The target is a DUF4142 domain-containing protein from Methylocystis.

Target sequence: MLHMKFFSDDNGSMLASFARVVARSAAPMIAALWFALLGPTGSAVAGVLDDGQILGIYIQVNGFDAETALLGRALSHSSAVRNLATHVSTDHLGVRQAAYALAAKCKVSPVTPSERDAAAIEHGQVMTKLSSLKGAEFDKAYLRHEVAFHTAALEAVRQALEPSATCPDLRAHFKDVLPAFEHHLLETQALARELNVR

Starting minibinder: DDDDELTEEEEAELDKIADKFRKAVEKAKNSPKGLIEVIRALFRYREDNPPKFGSGEFEDLVEDVRDELLKVLGKQRD

Modelled complex:
């Protein structure tokens, strides 16, 4: 049996508090993806990531959401949902490619997170579940997923990734991308309200 | 400007990889689950081999698979 975890107050407390808030306010699986990718580096000195670790996490999560948004583009019968999913998939694929270019500019290699395989399994289950739904049920589940994903993404970038970044180009990227992610969240929330998604 | 150009050997390897994935797409062309797995494998391959995929070549592969996935899934939507 595993020992009970103990959280420190400073950076470890911030990431642990973030995980608890995200888990309570979003689907546990989505919160687990973001939190699993932060991994054990979130111990007593959580939030102290190097640029390689930041880029490794960032690349993975952008890939996951781009894959999910491809389902929204293909399966939704709502043109509004398909348009949102097109913007989301296009932007996350572009951001993923930019992250590899940033790794080169910053002279670091992205570090694959230790939780990558577990996160990929959980994400595959999300994809399988979404692809089994049709019509309004698909739209509600997809929008709920995207709201939770972008809520967690914004918090992770603001609280852990941007503050830990040291390469100037990487910090500039996070400042430039945050408004786009925030726009995705607001757009998704507005459409979720229109479709009466809780 | 710091983006590395691929060597001739790296370009030949990428072409072989692209052919392998295009064959996987053809095999999975009527299977949305299979096409999703191909996209996931493409992203995993890039994560494991970042120096081999400069500014555009990996994205070209992803676009080809994405387009085929969208065609298959769009048919099932209708």

Every structure and every effect on binding here is a computational prediction, not a measurement.

The first step makes three swaps in the binder's second helix: R40H, R44Y and E47Y. The old residues all form salt bridges, Arg40 with target Glu67, Arg44 with target Asp117, and Glu47 with target Arg96 and Arg116. The combination is predicted to be very damaging. No reliable binding arrangement emerges, plausibly because largely neutral rings cannot replace those charge pairs.

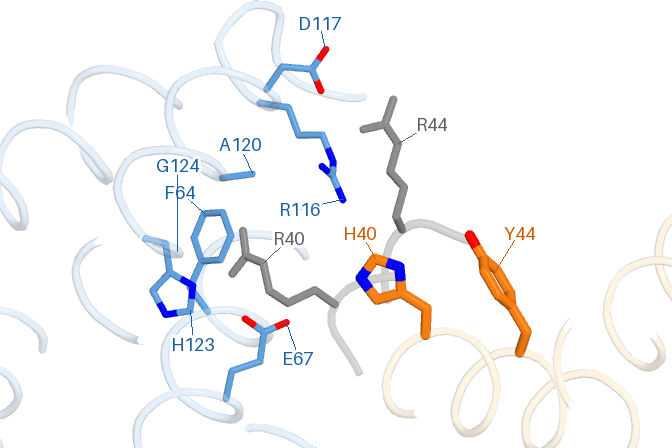
R40H and R44Y overlaid on the parent pose, with old side chains gray, new ones orange, and target residues, including Glu67, Arg116 and Asp117, blue. Throughout, dashed lines are the polar contacts of just the one model drawn; the discussion ignores those that don't recur across predictions.

I39A shortens an isoleucine on the same helix that grazes target Glu67 and Leu70. This is expected to hurt badly. The binder's placement becomes uncertain, which such light contacts do little to explain.

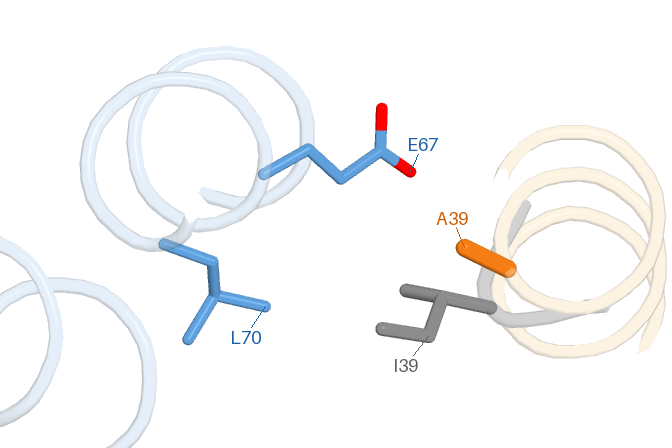
I39A overlaid on the parent pose, beside target Glu67 and Leu70.

Next, R46F replaces a second-helix arginine lying against target Tyr100. The swap is expected to help greatly, and it joins the parent sequence. Phe46 makes a backbone hydrogen bond to that tyrosine, and the binder shifts. Its Lys33 now hydrogen-bonds to the backbone of target Ser131, its Arg40 meets target Met127, and its Arg44 trades a salt bridge with target Asp117 for one with Glu67, moving away from the target's like-charged Arg116. The benefit may owe more to this reseating than to the ring's own contacts.

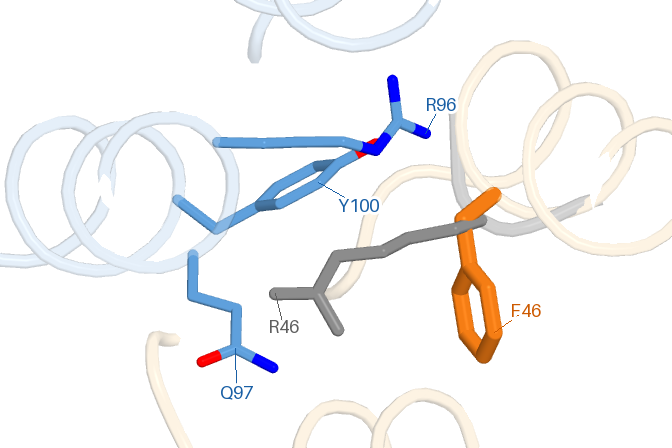
R46F with target Arg96, Gln97 and Tyr100.

P32V changes a proline early in the second helix that only brushes target Ala74. The predicted effect is severely damaging. No dependable complex results, and the proline's faint contact offers no clear reason why.

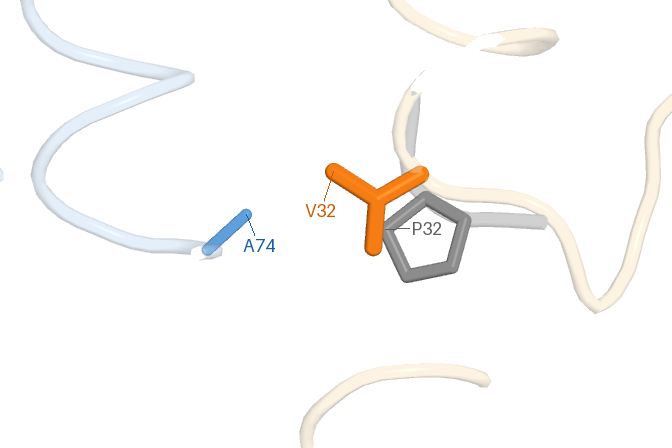
P32V overlaid on the parent pose, near target Ala74.

In the loop after that helix, K52M replaces a lysine with no lasting target contact. It is expected to hurt a great deal. Methionine finds no partner either, though the binder shifts and its Arg44 moves away from target Arg96. These contacts do not account for the loss.

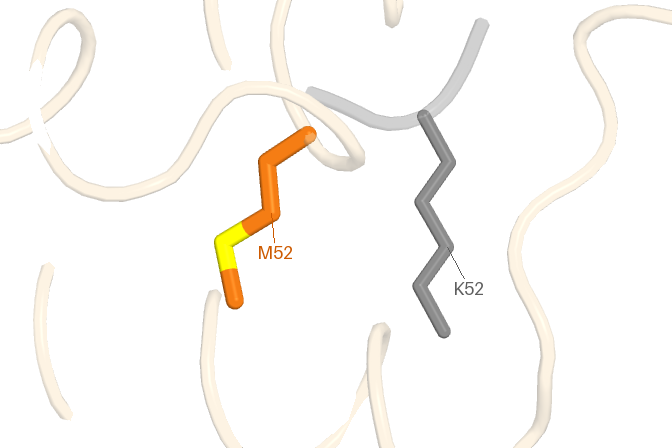
K52M with the old binder overlaid on the new pose and no target residue close enough to draw.

P50L alters a loop proline that rests on target Pro110. Leucine here is predicted to be highly damaging. The binder has no convincing placement, perhaps because the loop relies on proline's restricted backbone to hold its shape.

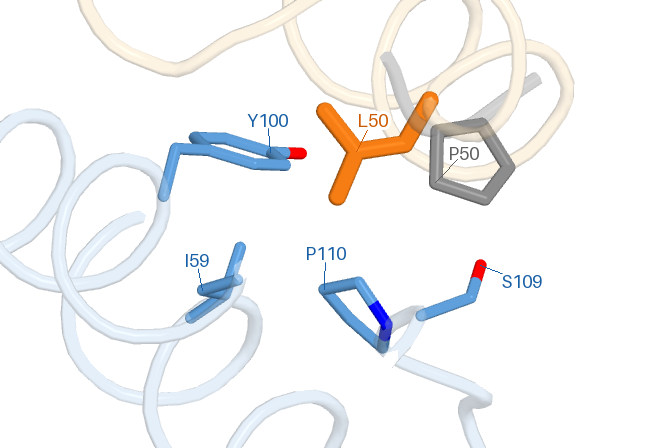
P50L overlaid on the parent pose, near target Ile59, Tyr100 and Pro110.

The next step combines F43W, P51K and E59P. Binder Phe43 nestles among target Gly63, Glu67, Leu93 and Arg96, while the binder's Pro51 touches target Tyr100 and its Glu59 touches target Gln97. Together the swaps are expected to hurt severely, and no trustworthy pose remains. Tryptophan may overfill the site, lysine may loosen the loop, or proline may disturb the third helix; their effects cannot be separated.

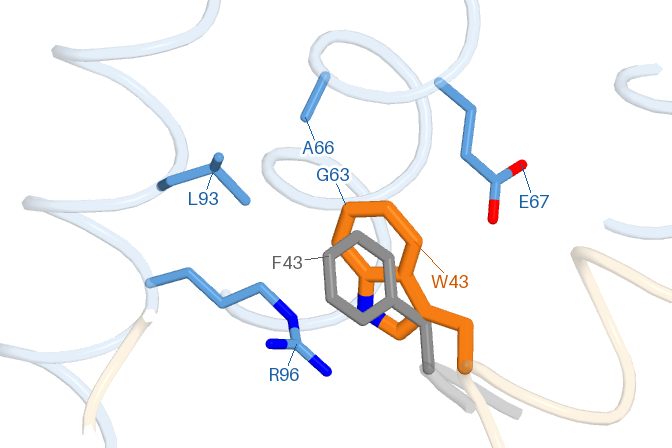
F43W among target Gly63, Ala66, Glu67, Leu93 and Arg96.

F46R, E47D and R77K come together. Binder Phe46 has its backbone bond to target Tyr100. The binder's Glu47 touches target Gln60 and pairs with Arg96, while its Arg77 bonds to the backbone of target Arg73 and lies against Arg82. This set is predicted to be damaging. Binder Asp47 keeps the salt bridge and hydrogen-bonds to target Gln60 and Tyr100, and binder Arg46 leans on that tyrosine again, but Lys77 holds nothing steadily. The contacts with target Met127 and Ser131 vanish, so undoing the earlier reseating is probably part of the cost.

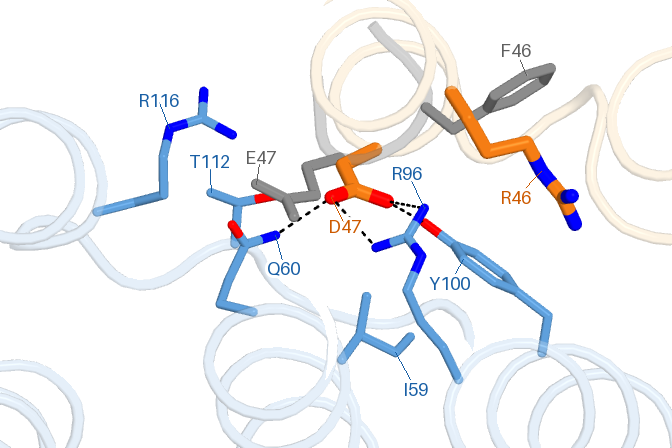
E47D and F46R with target Gln60, Arg96, Tyr100 and Arg116.

On the third helix, L69Q replaces a leucine that sits against target Leu70. Expect this one to hurt substantially. The modelled binder no longer settles reliably, probably because a polar amide is a poor substitute in a greasy contact between two leucines.

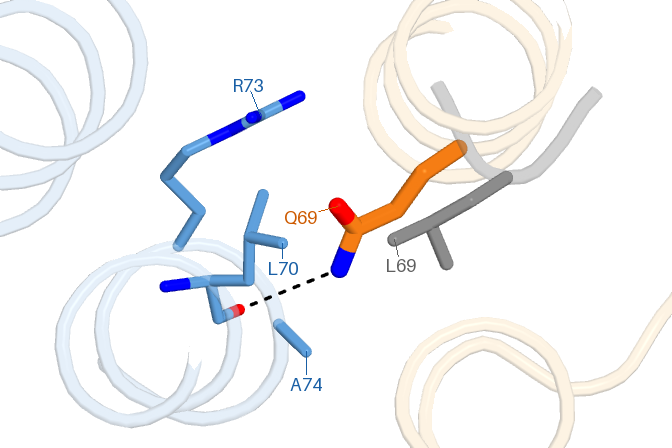
L69Q with target Leu70, Arg73 and Ala74.

Another step joins E47D with F53D and F58L. Binder Glu47 contacts target Gln60 and Arg96, binder Phe53 skims target Ala104, and binder Phe58 presses on target Tyr100. The trio is predicted to be strongly damaging. In a shifted pose, the new Asp47 pairs with target Arg96 and Arg116 and hydrogen-bonds to Gln60 and Thr112, but neither phenylalanine's replacement keeps a stable contact. Lost aromatic packing may outweigh the added polar bonds.

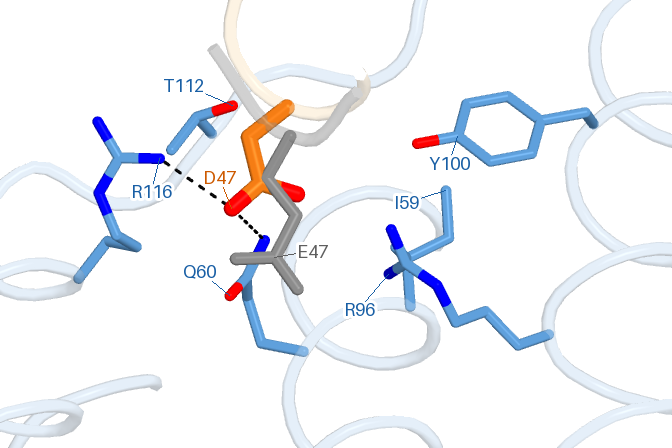
E47D with target Gln60, Arg96, Thr112 and Arg116.

E47W, P51I and E63R replace, respectively, the glutamate paired with target Arg96, the proline on target Tyr100, and a third-helix glutamate that just reaches target Gln97. They are expected to hurt considerably. With no credible pose to inspect, a broken salt bridge, an altered loop and a charge reversal are all possible causes.

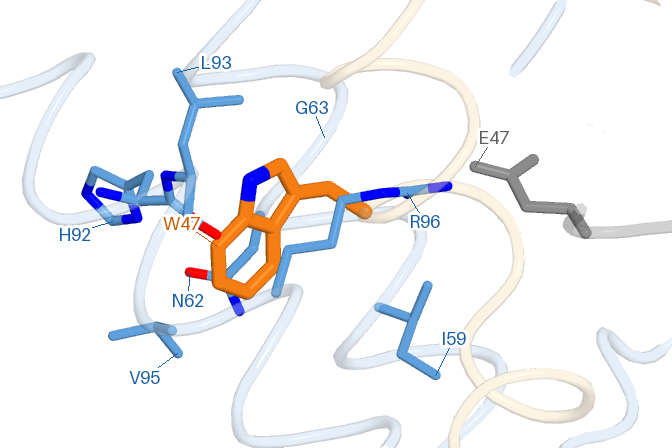
E47W overlaid on the parent pose, near target Ile59, Gly63 and Arg96.

P50E returns to the loop proline resting on target Pro110. Glutamate is predicted to be very damaging, leaving the binding arrangement unresolved. Since a greasy and a charged replacement both fare poorly, proline's shape is probably what matters.

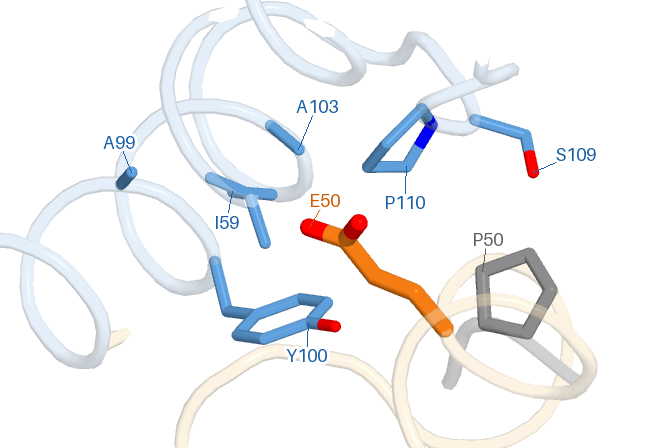
P50E overlaid on the parent pose, near target Tyr100, Ser109 and Pro110.

E63D trims one carbon from the binder glutamate that lightly touches target Gln97, keeping its charge. The swap is expected to hurt sharply. The binder's position becomes doubtful, which the contacts do not explain, though aspartate's weaker preference for helices could contribute.

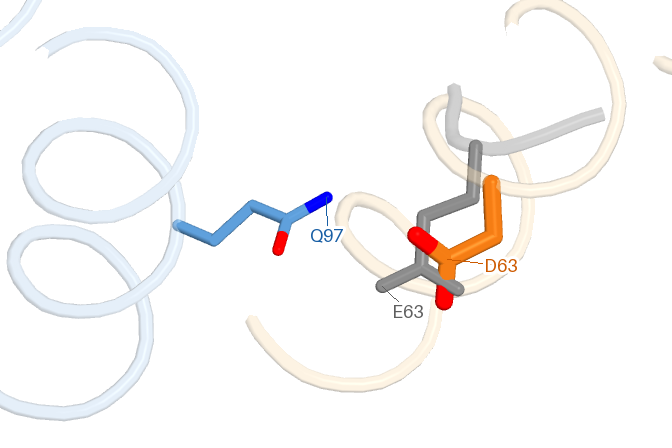
E63D overlaid on the parent pose, beside target Gln97.

P32V, R66Y and G74E are tried on a parent sequence still carrying only R46F. Binder Pro32 grazes target Ala74; on the binder's third helix, Arg66 touches target Leu93 and Gly74 has no steady partner. The combination is predicted to be advantageous, and all three swaps are carried forward. As the binder shifts, its Tyr66 settles against target Ala66, Leu70, Arg73, Ser89 and Leu93, hydrogen-bonding to the backbones of the first two. Binder Glu74 meets target Ala74, while binder Val32 only skims target Ser131.

Tyrosine looks well suited, offering a ring for nonpolar neighbors and a hydroxyl for backbone bonding, with no positive charge beside target Arg73. Still, no variant isolates it. P32V was predicted to be damaging alone, so its effect appears to depend on its company.

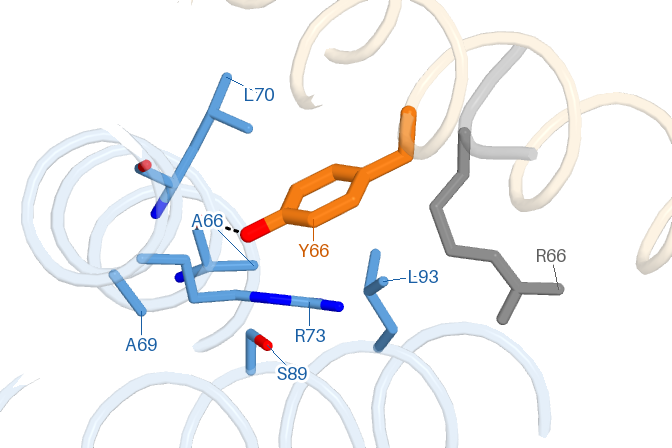
R66Y among target Ala66, Leu70, Arg73, Ser89 and Leu93.

I39A, F53T and E59R follow. In the new parent sequence, Ile39 lies against target Glu67 and Leu70, Phe53 has no consistent contact, and Glu59 touches target Gln97. The set is predicted to be tolerated, with essentially no change, and is not kept. Binder Ala39 only grazes its old neighbors, Thr53 brushes target Ala104, and Arg59 still reaches target Gln97. The remodelled interface may cushion the loss of isoleucine, or the accompanying swaps may compensate.

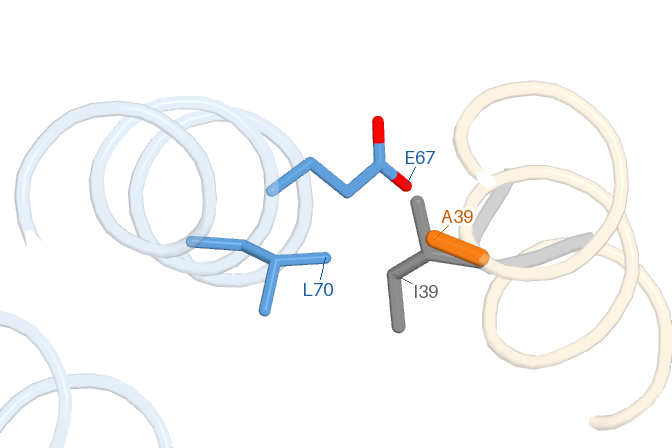
I39A beside target Glu67 and Leu70.

The best design overall carries P32V, R46F, R66Y and G74E. It has a confidently modelled interface and is predicted to be a large improvement on the start.

Final sequence: DDDDELTEEEEAELDKIADKFRKAVEKAKNSVKGLIEVIRALFRYFEDNPPKFGSGEFEDLVEDVYDELLKVLEKQRD

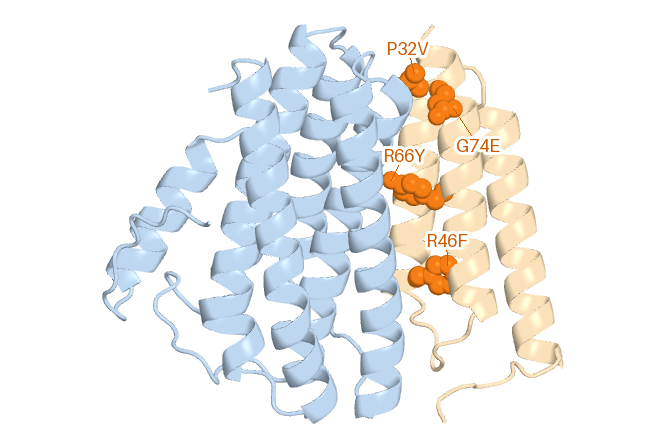
The whole final complex, with the target pale blue, the binder pale orange, and side chains that differ from the start as orange spheres.

Against this target, the predictions favor two binder helices joined by a well-shaped loop. On the second helix, they favor nonpolar side chains at 36 and 39, phenylalanine at 43 between target Gly63, Glu67, Leu93 and Arg96, and phenylalanine over arginine at 46. Complementary charges sit alongside: binder Arg40 by target Glu67, binder Arg44 paired with target Asp117, and binder Glu47 paired with target Arg116. The binder's Pro50, Pro51 and Phe58 gather around target Tyr100. On the third helix, the favored design has tyrosine at 66 and leucines at 69, 70 and 73, covering the patch around target Leu70 and Ala74.

The predictions argue against replacing binder Pro50 or making position 69 polar and, on evidence from combined swaps only, against stripping out the salt bridges or shrinking Phe58. They also favor keeping binder Lys52 and Glu63, where even mild swaps are expected to hurt badly despite little or no contact with the target.